The target is a kinesin light chain-like protein from Astrocoeniina, possibly a single domain of it.

Target sequence: MGDLKKAKHCHERALDVRLEKLGPEHVNVAVSYNNLGLVHQHQGDLKQAKDYHERALDVRLKKLEPEHVDVPSSYNNLGTVHEQLGDLKQAKDCHERALDVRLKKLGPEHVDVPISYNNLGVVHKQLAG

Starting antibody Fv, numbered sequentially along each chain: VH: QVQLVQSGAEVKKPGSSVKVSCKASGYKLTYYDIHWVRQAPGQGLEWMGWIDPYDDDTQYNEKFKGRVTITADKSTSTAYMELSSLRSEDTAVYYCARFDFRKAYWGQGTTVTVSS VL: DIQMTQSPSSLSASVGDRVTITCKASQNIGKGVAWYQQKPGKAPKSLISSFNYRASGVPSRFSGSGSGTDFTLTISSLQPEDFATYFCQQRYSRRYTFGQGTKVEIK

The two are predicted to dock like this:
Amino acid sequence: MGDLKKAKHCHERALDVRLEKLGPEHVNVAVSYNNLGLVHQHQGDLKQAKDYHERALDVRLKKLEPEHVDVPSSYNNLGTVHEQLGDLKQAKDCHERALDVRLKKLGPEHVDVPISYNNLGVVHKQLAG
Amino acid sequence: QVQLVQSGAEVKKPGSSVKVSCKASGYKLTYYDIHWVRQAPGQGLEWMGWIDPYDDDTQYNEKFKGRVTITADKSTSTAYMELSSLRSEDTAVYYCARFDFRKAYWGQGTTVTVSS
Amino acid sequence: DIQMTQSPSSLSASVGDRVTITCKASQNIGKGVAWYQQKPGKAPKSLISSFNYRASGVPSRFSGSGSGTDFTLTISSLQPEDFATYFCQQRYSRRYTFGQGTKVEIK
């Protein structure tokens, strides 16, 4: 618990510096949003985690284009947050989007593609009951 | 309070140019894109382009490419949109806007009338 | 560019009616849609942001839904101040194109 609190503090300080130096729509700010989203997931703050991952995705779509390889990472993180919230339709949509981008940009044999297939498998099992 | 305040109405002749200003207050201009959107009488909203005042990067709607130039002046916290080679169909209300994650901020609009 | 197709282009409704307006994107845009209200002679006003969040200060009768290509703005109980034109906007790519608009008129 103390190490997670220290990690949150460090990421918050990094975010503060990046916001001041670079502004809220810079790709390095998206990295900070992503890291804070992960910390909040570990703490069980799922609504806050979702907000941070949505902010990261918003910046990445603006600055990296929708088909950039970092975009699937944000969709993956949103998908896992939606699974934890029980929003299985939303989780499925996020993981399908991550898979679509990875297939298009990396090809079907890239090591990241199985990650998306596995995530979809988990969601489909949960939807079946 | 975030505000975008635009320059006043303009009446222009075909073939001339117009330059509309958009003064930003309540935030640092370099933190957010400024978009320009126009609306012809009785018509919908038409996106024209954006500028990132941090590095002056721009992107334009292809419909206007070659006629529109978007700039920013950090020292005055003001963005500009210049439309050249005006035609009667360029008669519209021109808006600047900042499209945030959770909300948009719009200028009050600038009416540009192009008539002979 | 991503095309946003709104329907209907206009509708007539009475105070108290449930109103739905739809918007279809030419490609999957996730939840990258925003909705605006515009009254005659005024700039557009934010209603719904990306991920279907209602903007601060917007009454709870306004809600957005949808993901992928099909999006809906719902007004659960139409009020006199809601007679206006409504626009969707894609926020997925930075080239923020708009739907054609839907005019909501008094029946």
């Amino acid at each position: 618990m103390g190490d997670l609190k220290k990690a949150k503090h460090c990421h918050e300080r990094a975010l503060d510096v990046r916001l001041e130096k670079l502004g809220p729509e810079h790709v390095n700010v998206a990295v900070s949003y992503n890291n804070l989203g992960l910390v909040h997931q570990h703490q069980g703050d799922l609504k806050q985690a979702k907000d941070y991952h949505e902010r990261a995705l918003d910046v990445r779509l603006k600055k990296l284009e929708p088909e950039h390889v970092d975009v699937p990472s944000s969709y993956n993180n949103l998908g896992t947050v939606h699974e934890q919230l029980g929003d299985l339709k939303q989780a499925k949509d996020c993981h399908e989007r991550a898979l679509d981008v990875r297939l298009k940009k990396l090809g079907p044999e890239h090591v990241d593609v199985p990650i998306s297939y596995n995530n979809l498998g988990v969601v489909h099992k949960q939807l079946a009951g | 309070q975030v505000q975008l305040v635009q320059s006043g109405a303009e009446v222009k002749k075909p073939g001339s140019s117009v330059k509309v200003s958009c003064k930003a207050s309540g935030y640092k201009l370099t933190y957010y894109d400024i978009h320009w959107v126009r609306q012809a009488p009785g018509q919908g909203l038409e996106w024209m382009g954006w500028i990132d005042p941090y590095d002056d990067d721009t992107q334009y709607n292809e419909k206007f490419k070659g006629r529109v130039t978007i700039t920013a002046d950090k020292s005055t916290s003001t963005a500009y949109m210049e439309l050249s080679s005006l035609r009667s169909e360029d008669t519209a209300v021109y808006y600047c806007a900042r499209f945030d994650f959770r909300k948009a901020y719009w200028g009050q609009g600038t009416t540009v009338t192009v008539s002979s | 560019d991503i095309q946003m197709t709104q329907s209907p282009s206009s509708l007539s409704a009475s105070v108290g009616d449930r109103v739905t307006i739809t918007c279809k994107a030419s490609q999957n845009i996730g939840k990258g849609v925003a909705w605006y209200q515009q009254k005659p002679g005024k700039a557009p006003k934010s209603l719904i942001s990306s991920f279907n969040y209602r903007a601060s200060g917007v009454p709870s009768r306004f809600s957005g839904s949808g993901s992928g290509t099909d999006f809906t703005l719902t007004i659960s109980s139409l009020q006199p101040e809601d007679f206006a034109t409504y626009f969707c906007q894609q926020r997925y790519s930075r080239r923020y194109t708009f739907g054609q608009g839907t005019k909501v008129e008094i029946k």

All structures and effects on binding described here are computed, not measured.

## Design 1: L:K31S

If we introduce L:K31S, we see tighter predicted binding. (H: and L: mark the binder's heavy and light chains; target residues have no prefix.) The starting Fv cannot be placed reliably on the target, whereas the variant can, although its CDR-L1 serine makes no stable contact. The benefit may therefore lie in removing a long, positively charged side chain. This design becomes the incumbent, the best so far and the basis for further substitutions.

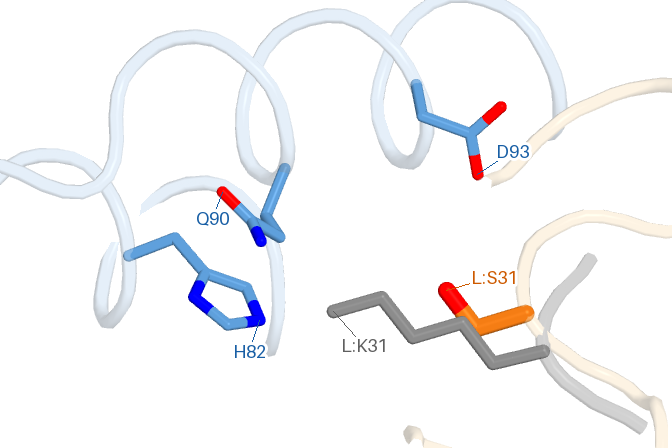
L:K31S near target H82, Q90 and D93, with the old side chain in gray, the new one in orange and target residues in blue. The close-ups each come from a single predicted structure, whose polar contacts are dashed; the discussion ignores those that don't recur across predictions.

## Design 2: L:R91F

On a first computed look, L:R91F seems to hurt binding severely. The CDR-L3 arginine lies close to the like-charged K62, so a neutral ring might be expected to relieve repulsion. Instead, the complex loses its defined arrangement, a result the contacts do not explain. The incumbent stands.

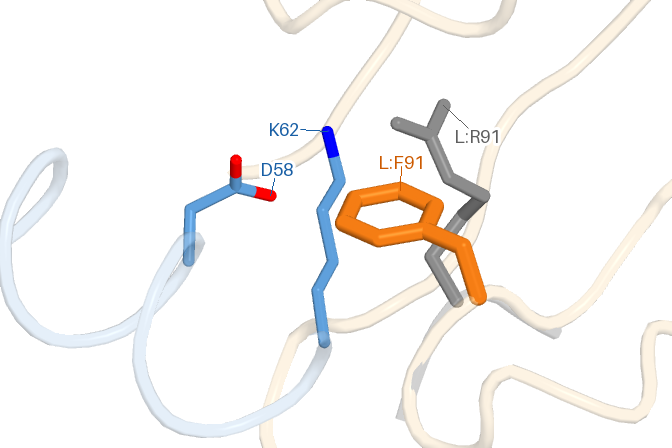
L:R91F superimposed on the earlier design's pose, beside target D58 and K62.

## Design 3: H:Y32V/H:D100T/H:F101M

Predicted binding after H:Y32V/H:D100T/H:F101M is far worse than that of the incumbent. Beforehand, H:Y32 in CDR-H1 rests against P24 and E25, while in CDR-H3 H:F101 covers E54, R55 and D58 and H:D100 sits near the like-charged E25. The variant has no reliable binding mode and is discarded. Losing two aromatic surfaces plausibly outweighs any electrostatic relief, but the three effects cannot be separated.

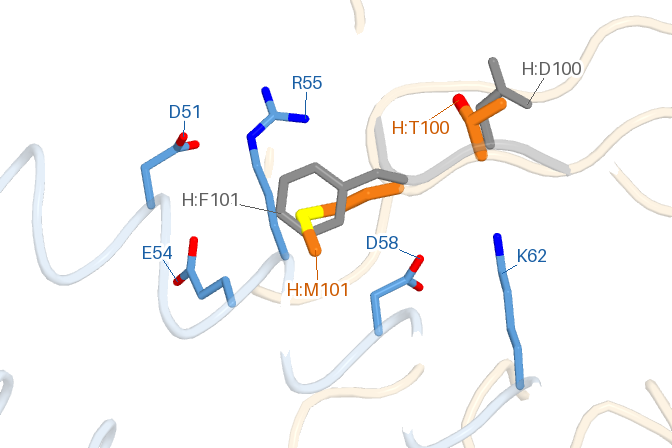
H:F101M and H:D100T overlaid on the earlier design's pose, with target D51, E54, R55, D58 and K62.

## Design 4: H:F101Y/L:G32P/L:R91F

Introducing H:F101Y/L:G32P/L:R91F gives tighter modelled binding. H:Y101 preserves the ring's packing and adds hydrogen bonds to D51 and E54. In CDR-L1, L:P32 grazes target L61, where glycine had no stable contact. L:F91 replaces the charge opposition at K62 with packing against L61 and K62. Elsewhere, H:Y54 meets L22 and the backbones of L:G30 and L:S31 hydrogen-bond to Y75, while L:Y92 loses its packing against L61, Y75 and R97.

Since L:R91F alone is strongly unfavorable, its effect appears to depend on context, perhaps on a neighboring loop stiffened by proline. No single substitution can be credited, and all three pass into the new incumbent.

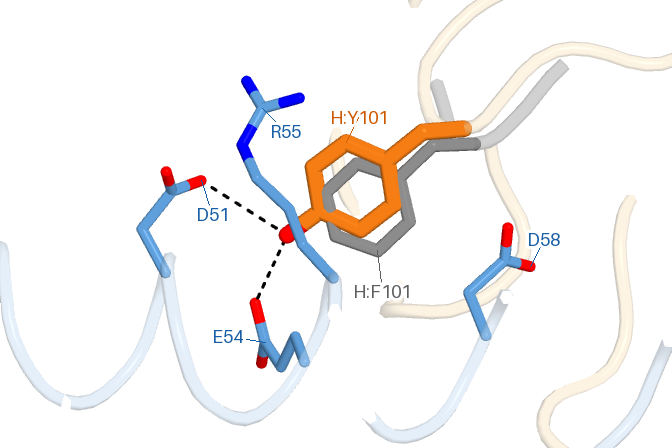
H:F101Y with target D51, E54, R55 and D58.

## Design 5: H:F99I

In the prediction, H:F99I appears to weaken binding greatly. This CDR-H3 residue hydrogen-bonds to K62 through its backbone, which isoleucine could in principle also do, yet the variant finds no dependable placement. The phenylalanine ring may support the loop's conformation, and it is retained.

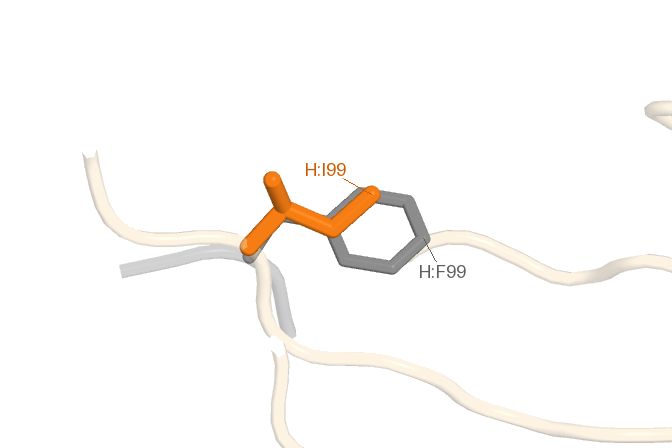
H:F99I, with no target residue near enough to be drawn.

## Design 6: H:Y54F

Computed binding after H:Y54F is on par with that of the incumbent. In CDR-H2, phenylalanine keeps the tyrosine's contact with L22 and also reaches H26. The hydroxyl thus seems dispensable, and the added packing brings no evident advantage. The incumbent is unchanged.

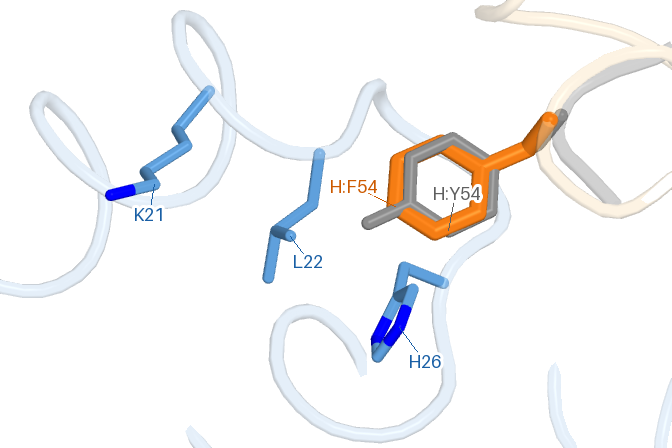
H:Y54F with target K21, L22 and H26.

## Design 7: H:Y31L/H:R102K/L:S93W

If we introduce H:Y31L/H:R102K/L:S93W, predicted binding becomes much looser. In CDR-H1, H:Y31 lies against G23 and P24, whereas leucine reaches only G23. In CDR-H3, the salt bridge from H:R102 to D51 gives way to a lysine near the positive R55, so conserving charge does not conserve the interaction. H:Y32 also loses E25, and both CDR-L1 backbone bonds to Y75 disappear.

In CDR-L3, tryptophan extends the serine's contact with P66 to L64 and E65, and forms hydrogen bonds with the backbones of L61 and L64. The H:D33 backbone gains a bond to E25, and L:Y92 regains L61. These additions apparently fail to offset the losses, and the design is set aside.

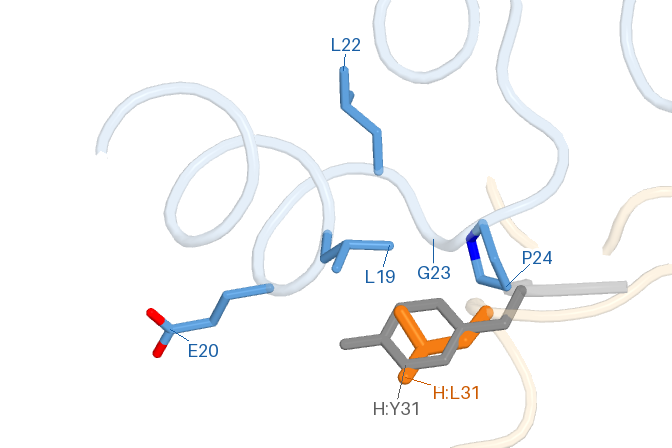
H:Y31L with target L19, E20, L22, G23 and P24.

## Design 8: H:Y54K

As modelled, H:Y54K seems to help binding. The contacts do not account for this: lysine gives up the tyrosine's packing against L22 and approaches the like-charged K63, while the L:S31 backbone loses its bond to Y75. The variant nevertheless becomes the incumbent.

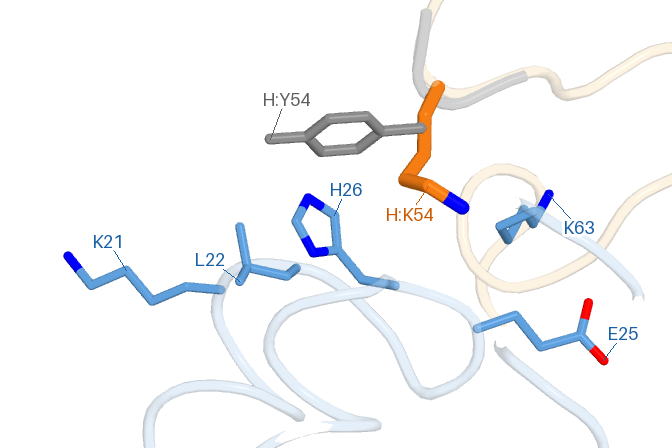
H:Y54K with target K21, L22, E25, H26 and K63.

## Design 9: H:Y32L/H:Y101P/L:Y92V

Binding after H:Y32L/H:Y101P/L:Y92V is expected to be far worse than that of the incumbent. Three interface tyrosines are removed: H:Y32 from P24 and E25, H:Y101 from the helical patch of D51, E54, R55 and D58, and L:Y92 in CDR-L3 from P66. No convincing complex remains. The smaller side chains probably cannot cover the same surface, and proline may also distort CDR-H3. None of the substitutions is kept.

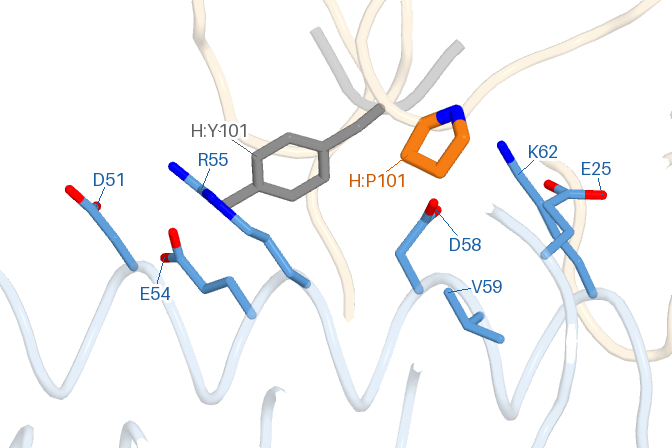
H:Y101P with target E25, D51, E54, R55, D58, V59 and K62.

## Design 10: H:Y31F/L:F51S/L:N52K

The calculation suggests that H:Y31F/L:F51S/L:N52K hurts binding severely. H:F31 retains G23 and P24 and adds L22, and L:R94 gains a hydrogen bond to the K63 backbone. In CDR-L2, position 52 only brushes Q90 as either residue, but serine at position 51 abandons the ring's packing against E54 and L57. That loss is the likeliest cause, although it is not tested alone. The incumbent remains.

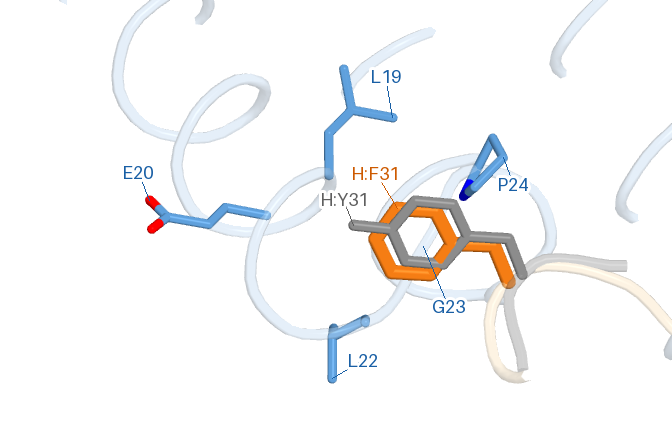
H:Y31F with target L19, E20, L22, G23 and P24.

## Design 11: H:Y31S

With H:Y31S introduced, we see much looser predicted binding. Serine keeps a hydroxyl but lacks the ring that lies over G23 and P24, and the Fv no longer settles into a clear orientation. Glycine and proline offer a surface well suited to a flat side chain, which may explain the loss. Tyrosine stays.

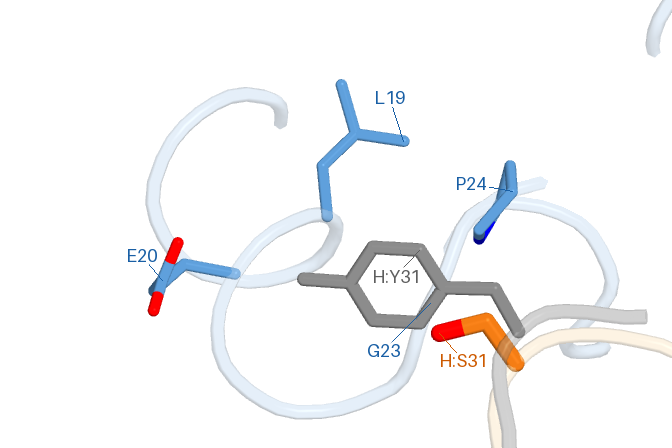
H:Y31S superimposed on the earlier design's pose, beside target L19, E20, G23 and P24.

## Design 12: H:Y31V

H:Y31V appears to impair modelled binding sharply. With valine replacing the ring on G23 and P24, the complex again becomes poorly defined, and the variant is dropped. That both a small polar and a small hydrophobic residue fare badly suggests a need for aromatic reach and shape.

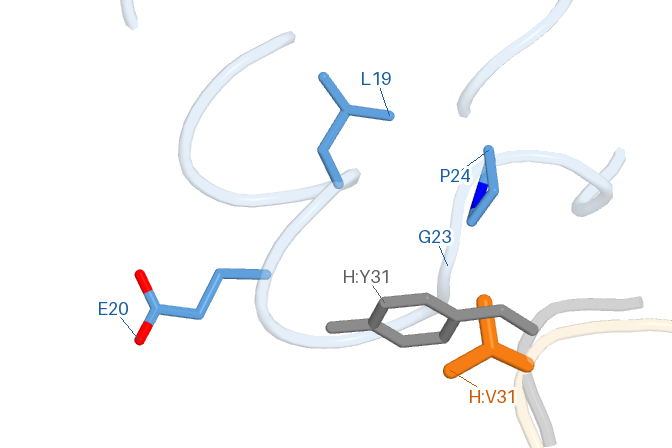
H:Y31V with target L19, E20, G23 and P24.

## Design 13: H:D33E

Computed binding after H:D33E is far worse than that of the incumbent. Glutamate preserves this CDR-H1 position's salt bridge to K63 and is no longer close to the like-charged E25, while L:S67 loses a hydrogen bond to D93. The longer side chain may shift the Fv, but these contacts hardly explain so large a penalty. Aspartate is kept.

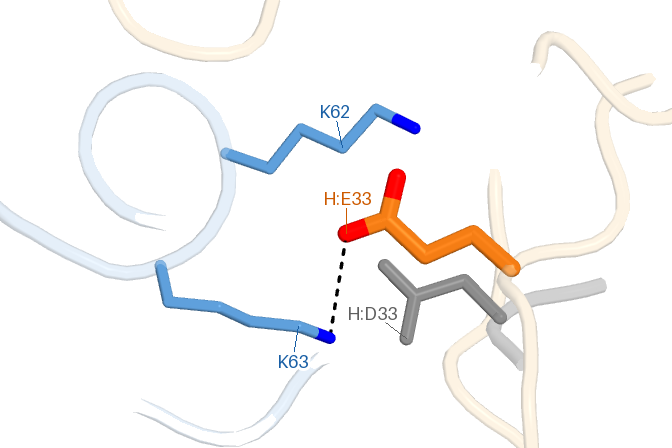
H:D33E with target K62 and K63.

## Design 14: H:Y101F/H:K103G/L:S31L

If we introduce H:Y101F/H:K103G/L:S31L, predicted binding tightens. H:F101 gives up the hydrogen bonds to D51 and E54 but still covers E54, R55 and D58. Neither lysine nor glycine at CDR-H3 position 103 makes a stable contact, so any effect there is probably indirect. L:L31 exchanges the serine's marginal contact with Y75 for hydrophobic packing against target L61. This is a plausible source of the gain, though it is not isolated, and all three substitutions are accepted.

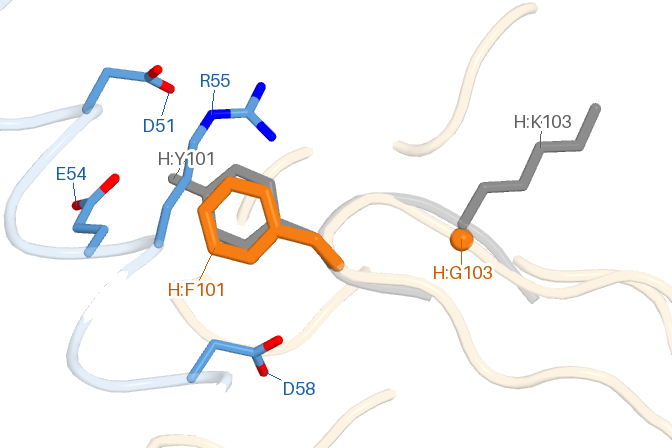
H:Y101F and H:K103G with target D51, E54, R55 and D58.

## The resulting design and the target's preferences

Design 14 is the best overall, with far better predicted binding than the starting Fv and a confidently modelled interface. Its net substitutions are H:Y54K/H:K103G/L:K31L/L:G32P/L:R91F.

Final sequence: VH: QVQLVQSGAEVKKPGSSVKVSCKASGYKLTYYDIHWVRQAPGQGLEWMGWIDPKDDDTQYNEKFKGRVTITADKSTSTAYMELSSLRSEDTAVYYCARFDFRGAYWGQGTTVTVSS VL: DIQMTQSPSSLSASVGDRVTITCKASQNIGLPVAWYQQKPGKAPKSLISSFNYRASGVPSRFSGSGSGTDFTLTISSLQPEDFATYFCQQFYSRRYTFGQGTKVEIK

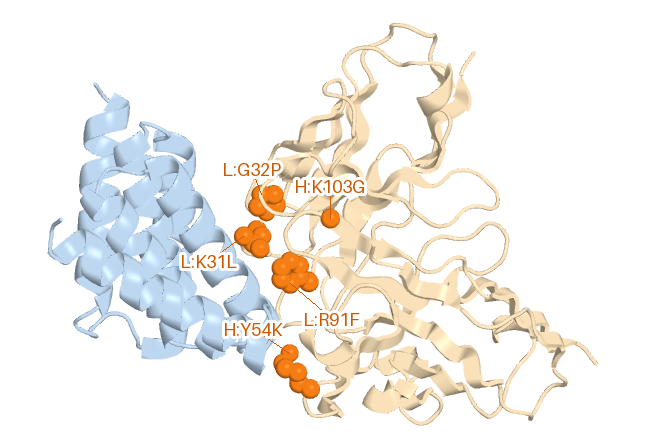
The final complex, with the target in pale blue, the binder in pale orange and side chains that differ from the start as orange spheres.

The predictions favor aromatic coverage of two target surfaces. H:Y31 and H:Y32 lie over the G23–E25 loop, with the clearest evidence for H:Y31, which in the final model also hydrogen-bonds to the E20 backbone. H:F101, L:F51 and L:Y53 cover the helix around E54, and both phenylalanine and tyrosine at H:101 occur in improved designs. Beside them, hydrophobic L:L31 and L:F91 meet target L61, although the latter is favored only alongside other substitutions.

The modelled interface also rests on well-placed charge pairs: H:R102 with D51 and E54, H:D33 and H:D52 with K63, and L:R94 with E65. Simple charge matching is an incomplete guide, however, since lysine is preferred to tyrosine at H:54 despite the nearby K63. The predictions argue against lysine at L:31, lengthening H:D33, and replacing the rings of H:Y31 or H:F99 with smaller side chains. On the less direct evidence of combined substitutions, they also favor keeping arginine at H:102 and aromatic rings at H:32, H:101, L:51 and L:92.